# Side-chain substitutions in a minibinder against glutaredoxin-3

The site on glutaredoxin-3 from Clostridia posed a mixed chemical problem: exposed hydrophobic side chains lay beside lysines, an arginine and a loop with accessible backbone groups. A partner had to cover the former without leaving the latter buried and unpaired.

Target sequence: MKKIEMYTSDTCPNCTKLKEYLNQNNIEYIEYNISKSSEHKRNLIKEGFLSVPVMKIDEDYVLGFDVPRIKQLLNI

Starting 77-residue binder: SDEEPLPPYLDGYVAPPLTREDRRMALEEIRELMRENRDSEDLRRLAREARRALRRDDMARVIRKLRVALRRAEALA

The predicted pose of the binder on its target:
Amino acid sequence: MKKIEMYTSDTCPNCTKLKEYLNQNNIEYIEYNISKSSEHKRNLIKEGFLSVPVMKIDEDYVLGFDVPRIKQLLNI
Amino acid sequence: SDEEPLPPYLDGYVAPPLTREDRRMALEEIRELMRENRDSEDLRRLAREARRALRRDDMARVIRKLRVALRRAEALA
């Protein structure tokens, strides 16, 4: 099973849509909400991003709300 | 130079224009670096450089400077 992580924030409509998509497909993930943790915000920046959502699926990244790329990486 | 290239998986990444929220987040990180690392000339210089890059809308440089600064700040903690 691939490890799925997602960086989100409290004021992020695309994050809400992405969570809804994953939940509808019974896909589990680890959420890092940068509004709730300065450490998560700093980790996002160290990964090279200043925007959310960002998904990490094993070693691959998905920027924004990109369902086609998610389907490809998860074989669904 | 203290600039670090973006990670290989971001090579060729074309950042979308910064939103007001993205700029505010970058600026707050710059301010937090200054507050938390007052005794570090290196971190103060990196923070000033990141702020200068932000004023010029040079997003790639903002990210590079902040990544270096955050990693160095962690090494000092």

All structures and effects on binding were a prediction model's estimates, presumably reasonable but not measured. Each step modified the parent sequence, meaning the best design up to that point.

## I to L at position 63, L to F at position 70

In binder helix 4, I63 rested on target G48 and L50, and L70 on target R42, I45 and K46. Bearing both substitutions, the binder was predicted to bind less strongly. The new residues kept those partners and L63 added target F49, but binder E32 lost its salt bridge to target K41, perhaps through a shift in packing.

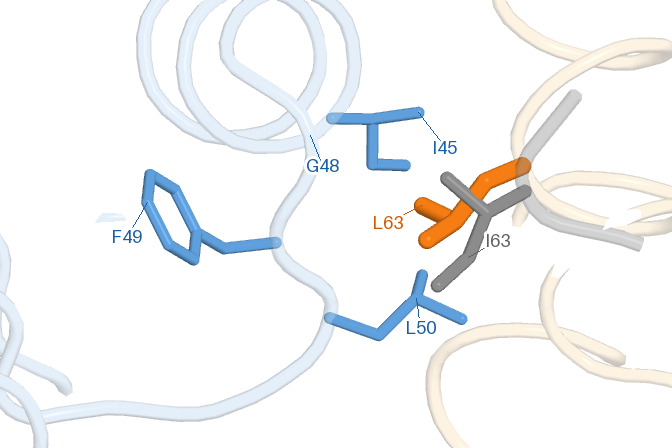
I to L at position 63 (old side chain gray, new orange) near target G48, F49 and L50 (blue). The close-ups each come from a single predicted structure, whose polar contacts are dashed; the text follows the consensus of the predictions, so the two can differ.

## Y to F at position 13, I to Y at position 63

Binder Y13 touched target L63, while I63 met target G48 and L50. The modelled variant seemed to bind more weakly than the parent sequence. F13 kept its contact, but Y63 lost G48, suggesting that a ring fitted this loop poorly. New salt bridges to target R42 did not compensate.

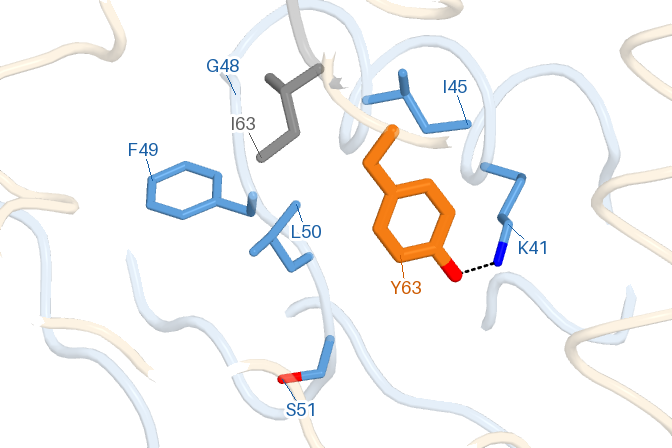
I to Y at position 63 near target G48, F49 and L50.

## L to K at position 10, E to F at position 29

Binder L10 covered target G48 and F49, and E29 paired with target K41 while touching I45. This variant's predicted binding was weaker. K10 found no stable partner and F29 retained only I45, so lost hydrophobic cover may have contributed.

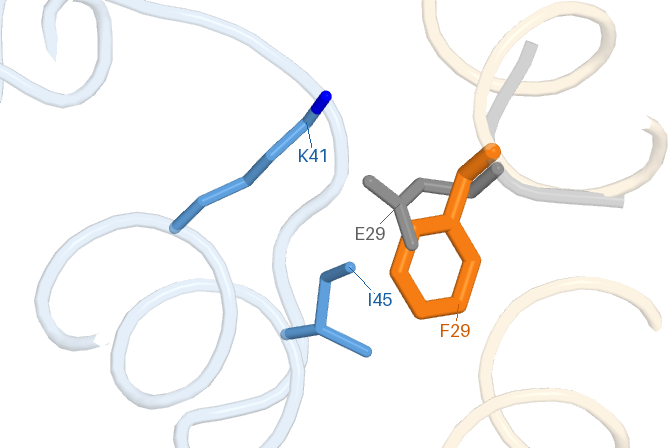
E to F at position 29 near target K41 and I45, with the old binder superposed on the new pose.

## R to Y at position 67, L to F at position 70

Binder R67 hydrogen-bonded to the target K46 backbone and, like L70, lay against target I45 and K46. Introducing both aromatic residues loosened predicted binding. No reliable pose emerged, leaving crowding against the target helix as a conjecture.

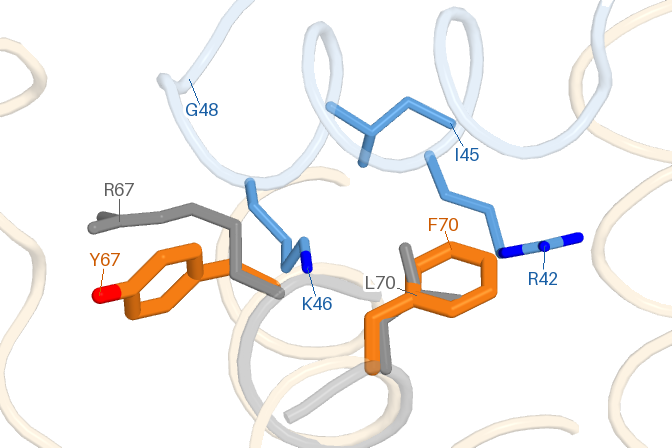
R to Y at position 67 and L to F at position 70, superposed on the earlier pose near target R42, I45 and K46.

## E to L at position 29, L to E at position 70

Binder E29 and L70 both touched target I45, with E29 also bridging to K41. With these substitutions, the binder was expected to bind less strongly. Its placement was uncertain, although a carboxylate at position 70 would plausibly cover I45 less well than leucine.

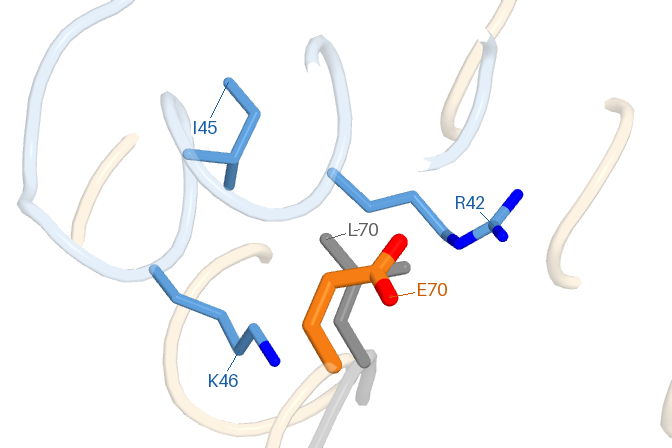
L to E at position 70 near target R42, I45 and K46.

## M to K at position 59, R to N at position 67

Binder M59 contacted target L50, and R67 bonded to the target K46 backbone. In the model, the variant appeared to bind more strongly, and it became the parent sequence. K59 only grazed L50, N67 hydrogen-bonded to the target I45 backbone, and binder D22 and M25 gained target L50 and L44, respectively. Closer seating of helix 2 may have helped, but neither substitution was tested alone.

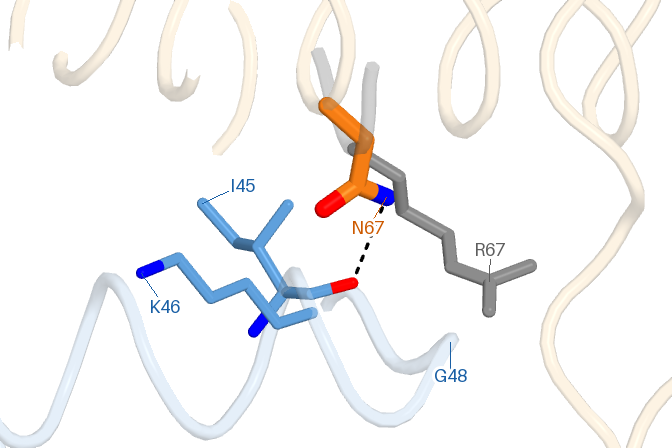
R to N at position 67 near target I45, K46 and G48.

## Y to E at position 9, D to Y at position 22

Binder Y9 lay against target F49 and Y61, while D22 touched target L50 and hydrogen-bonded to S51. Computed binding for this variant was far weaker. It could not be placed reliably, but replacing a ring with a charge beside aromatic residues was a likely liability.

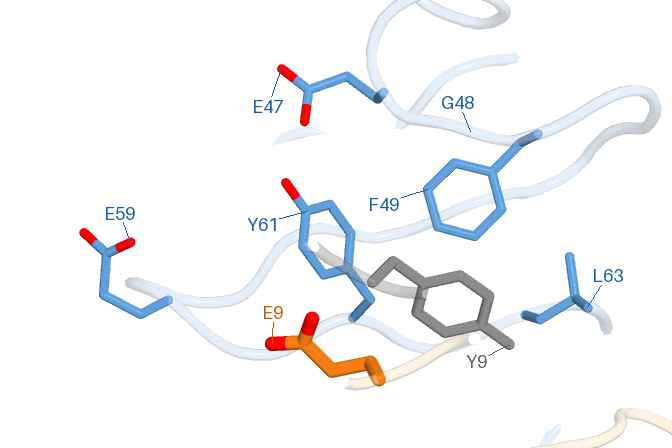
Y to E at position 9, superposed on the earlier pose near target E47, F49 and Y61.

## M to Y at position 25, E to W at position 29

Binder M25 nestled among target I34, K41, L44, L50 and S51, and E29 paired with target K41 and R42. Introducing the rings gave looser predicted binding. Y25 reached target S9 and V52 but left L44, while W29 met target K41, I45 and L50. Binder L66 lost I45, suggesting that the added bulk displaced existing packing.

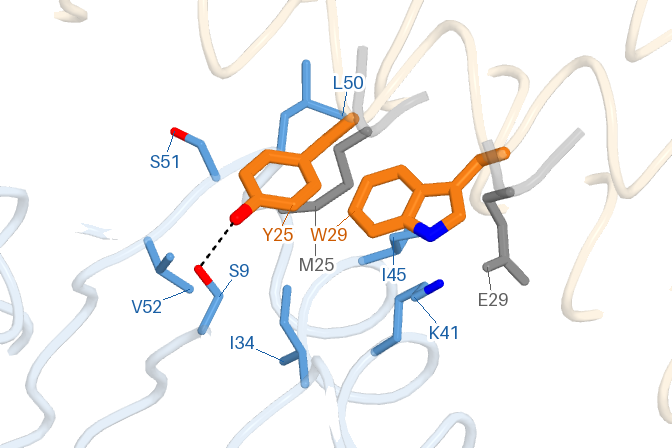
M to Y at position 25 and E to W at position 29 near target S9, I34, I45 and L50.

## E to D at positions 21 and 36

Binder E21 skimmed target T11 and L50, and E36 formed a salt bridge with target R42. Bearing the shorter acids, the binder had lower predicted affinity. D21 still skimmed L50, but D36 had no lasting contact, probably for lack of reach.

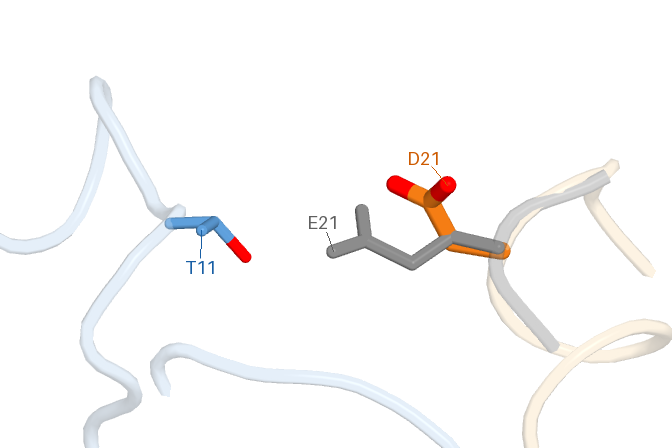
E to D at position 21 near target T11.

## E to D at position 29, V to Q at position 62

Binder E29 engaged target K41, R42 and I45, whereas V62 only brushed target L50. The modelled variant seemed to bind far less strongly. No dependable structure explained this, although aspartate would offer I45 less hydrocarbon to lean on.

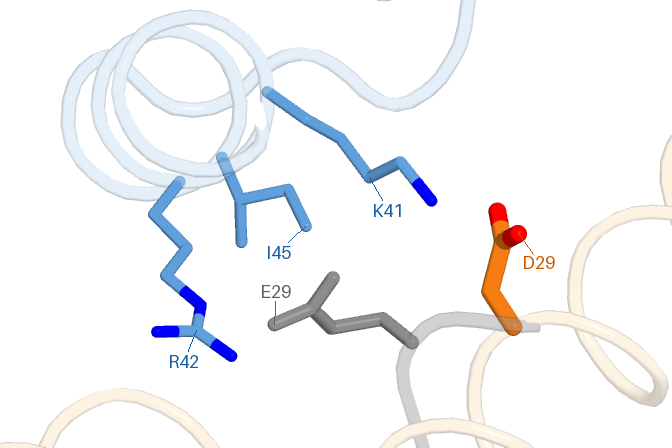
E to D at position 29, superposed on the earlier pose near target K41, R42 and I45.

## E to Q at position 29, E to K at position 36, K to Q at position 59

Binder E29 and E36 both paired with target R42, and K59 grazed target L50. Here predicted binding fell far below that of the parent sequence. The pose was unresolved, but removing both acids and adding a lysine may have caused repulsion near R42.

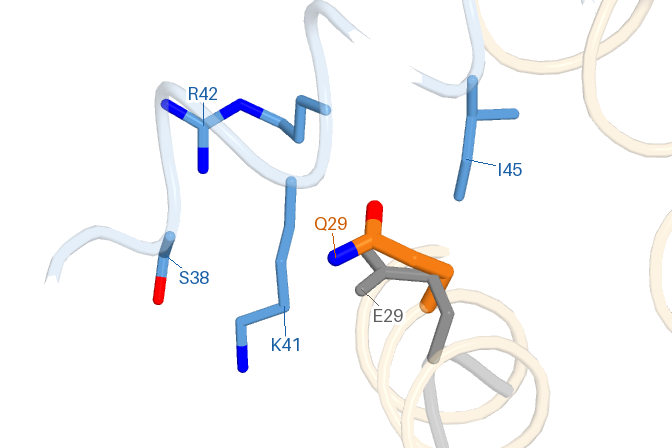
E to Q at position 29 near target K41, R42 and I45.

## L to I at position 33, K to L at position 59, L to R at position 66

Binder L33 and K59 made marginal contact with target R42 and L50, respectively, while L66 sat on target I45. Introducing these substitutions greatly loosened predicted binding. The model settled on no clear arrangement, though burying arginine against I45 was one possible cost.

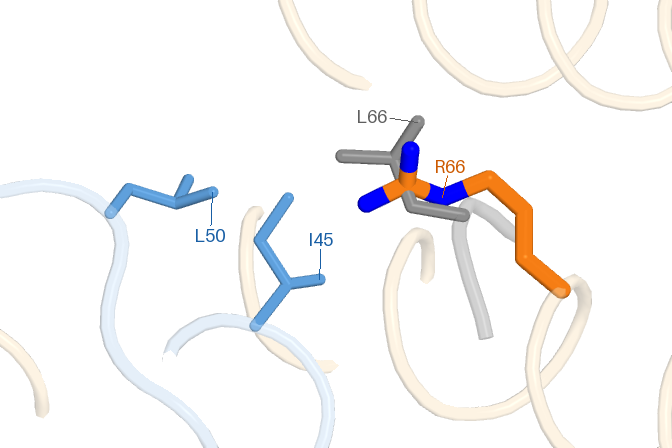
L to R at position 66, superposed on the earlier pose near target I45 and L50.

## D to E at position 22, E to D at positions 29 and 74

Binder D22 contacted target L50 and S51, E29 bridged to target K41 and R42, and E74 to target K46. With the acids exchanged, the binder was predicted to bind far less strongly. Its new contacts were uncertain, but since charge was conserved, side-chain length or aspartate's poor helix propensity probably mattered.

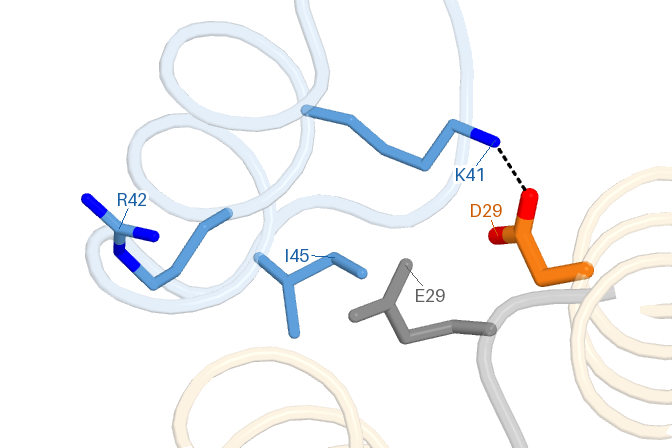
E to D at position 29 near target K41, R42 and I45.

## D to E at position 22, E to Q at position 29

Binder D22 hydrogen-bonded to target S51, and E29 paired with target K41 and R42. The modelled variant appeared to bind far more strongly and became the parent sequence. E22 and Q29 gave up those polar interactions but still touched target L50 and I45, respectively. Binder Y9 gained hydrogen bonds to target E47, and L10 gained target G48. Better seating of helix 1 may explain the gain, which could not be assigned to either substitution alone.

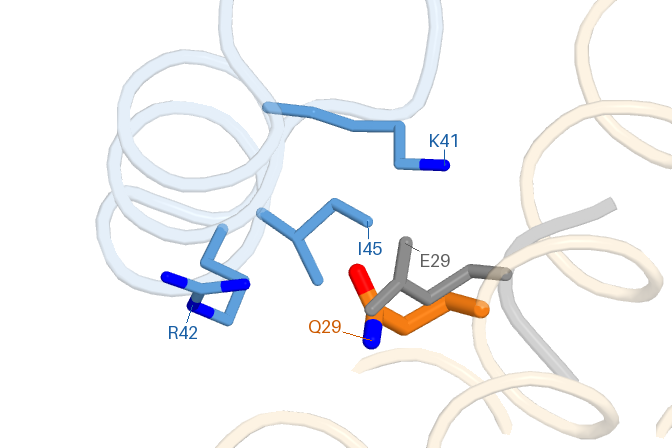
E to Q at position 29 beside target K41, R42 and I45.

## V to A at position 14, L to V at position 43, N to R at position 67

Binder V14 and L43 had no persistent target contacts, while N67 bonded to the target I45 backbone. This variant's predicted binding was stronger, and all three substitutions were carried forward. The restored R67 bonded to the target K46 backbone instead. A14 and V43 stayed off the interface, although indirect effects on the fold remained possible.

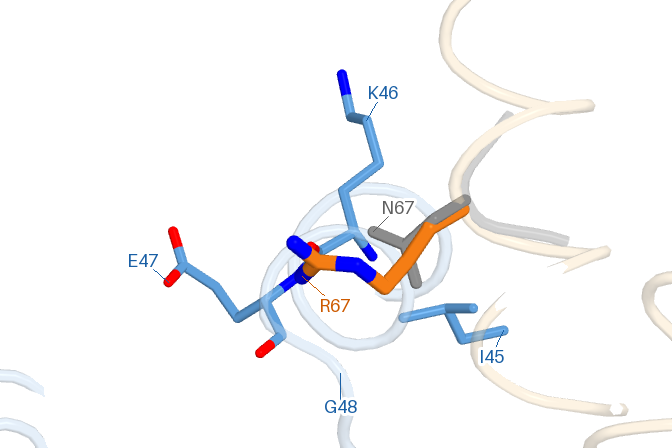
N to R at position 67 near target I45, K46 and E47.

## Y to R at positions 9 and 13, Q to L at position 29

Binder Y9 engaged target E47, F49 and Y61, Y13 engaged target F49, L50 and L63, and Q29 touched target I45. Introducing these substitutions produced far looser computed binding. L29 kept I45, but neither arginine held a contact and binder L10 left the target loop, suggesting that helix 1 depended on its rings.

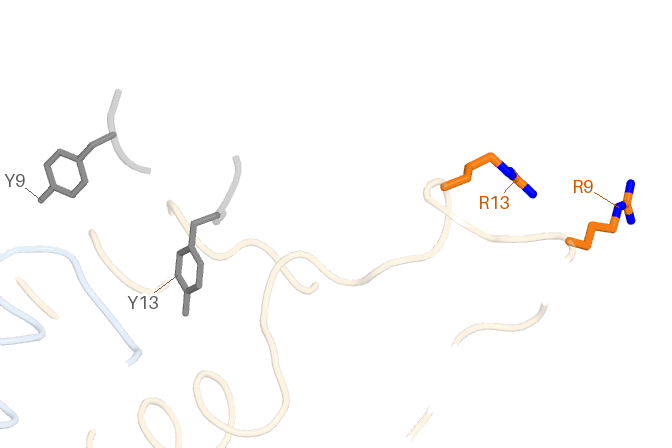
Y to R at positions 9 and 13, with the old binder superposed on the new pose.

## L to T at position 10, I to H at position 63

Binder L10 covered target G48 and F49, and I63 covered target G48 and L50. Bearing the polar replacements, the binder was expected to bind far less strongly. H63 gained a hydrogen bond to the G48 backbone, but T10 disengaged and binder Y9 lost its E47 bonds and F49 packing. Those losses apparently outweighed the new bond.

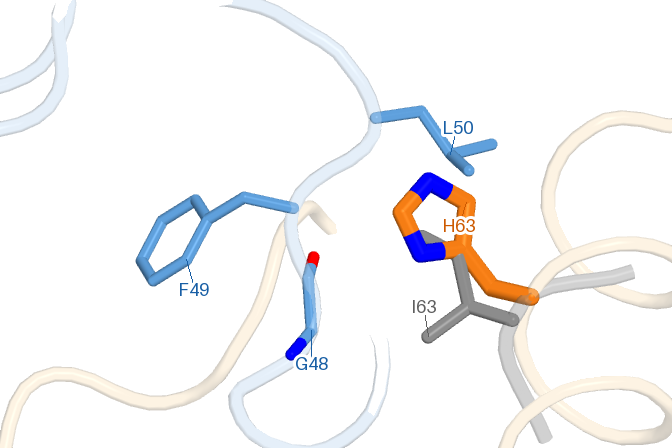
I to H at position 63 near target G48, F49 and L50.

## I to V at position 63, L to I at position 66

Binder I63 met target G48 and L50, and L66 met target I45. The modelled variant seemed to bind less strongly than the parent sequence. Its contacts were unchanged and did not explain the result.

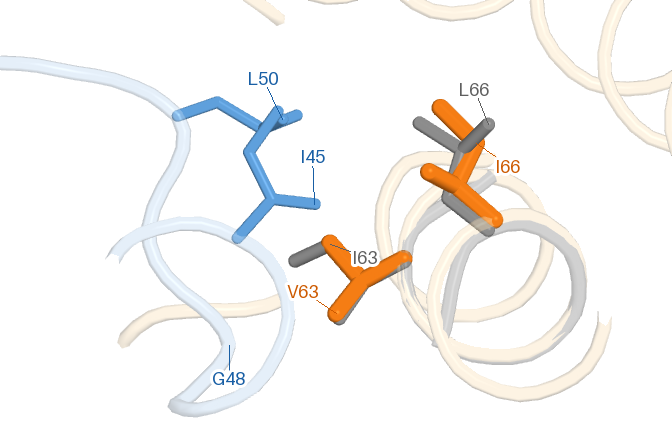
I to V at position 63 and L to I at position 66 near target I45, G48 and L50.

## E to S at position 21, E to M at position 22

Binder E21 brushed target L50, and E22 rested against it. Predicted binding was on par with that of the parent sequence, which was retained. S21 and M22 kept those contacts, and M22 and binder Y13 added target S51. Negative charge here therefore seemed dispensable.

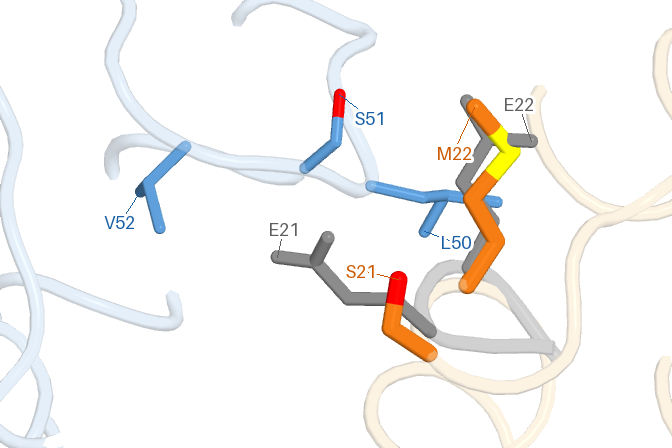
E to S at position 21 and E to M at position 22 near target L50, S51 and V52.

## The resulting design and the preferences of the site

The best design was predicted to bind far more strongly than the start, with a confidently modelled interface. It carried V to A at position 14, D to E at position 22, E to Q at position 29, L to V at position 43 and M to K at position 59.

Final sequence: SDEEPLPPYLDGYAAPPLTREERRMALEQIRELMRENRDSEDVRRLAREARRALRRDDKARVIRKLRVALRRAEALA

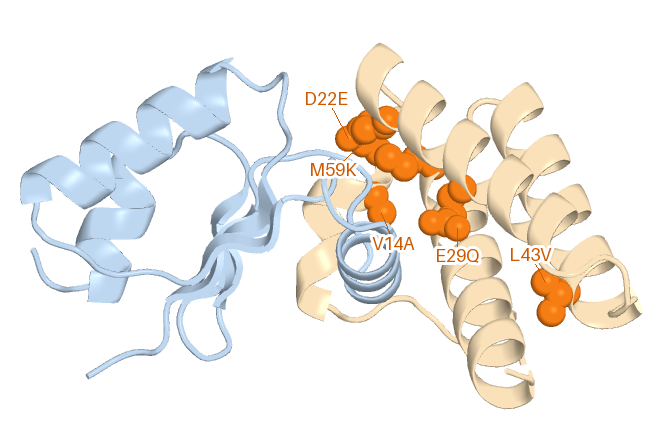
The final complex, with the target pale blue, the binder pale orange and side chains differing from the start as orange spheres.

The predictions favored close nonpolar cover of target I45 and the loop from G48 to L50. Binder Y9 and Y13 supplied aromatic packing and hydrogen bonds, M25 a flexible hydrophobic chain, and L10, I63, L66 and L70 aliphatic surfaces. At the rim, the preferred design placed binder R67 on the target K46 backbone, E32 by target K41 and R42, and E74 by target K46. Neutral glutamine at binder position 29 was favored in combination with E22, despite the lost salt bridges.

Because substitutions always came in groups, individual liabilities remained inferences. The predictions disfavored variants with charged or polar replacements at binder positions 9, 10, 13, 66 or 70, new rings at 25, 29, 63 or 70, or shortened acids facing the target's basic residues. They also weighed against gaining a contact at the expense of helix 1 packing on the target loop.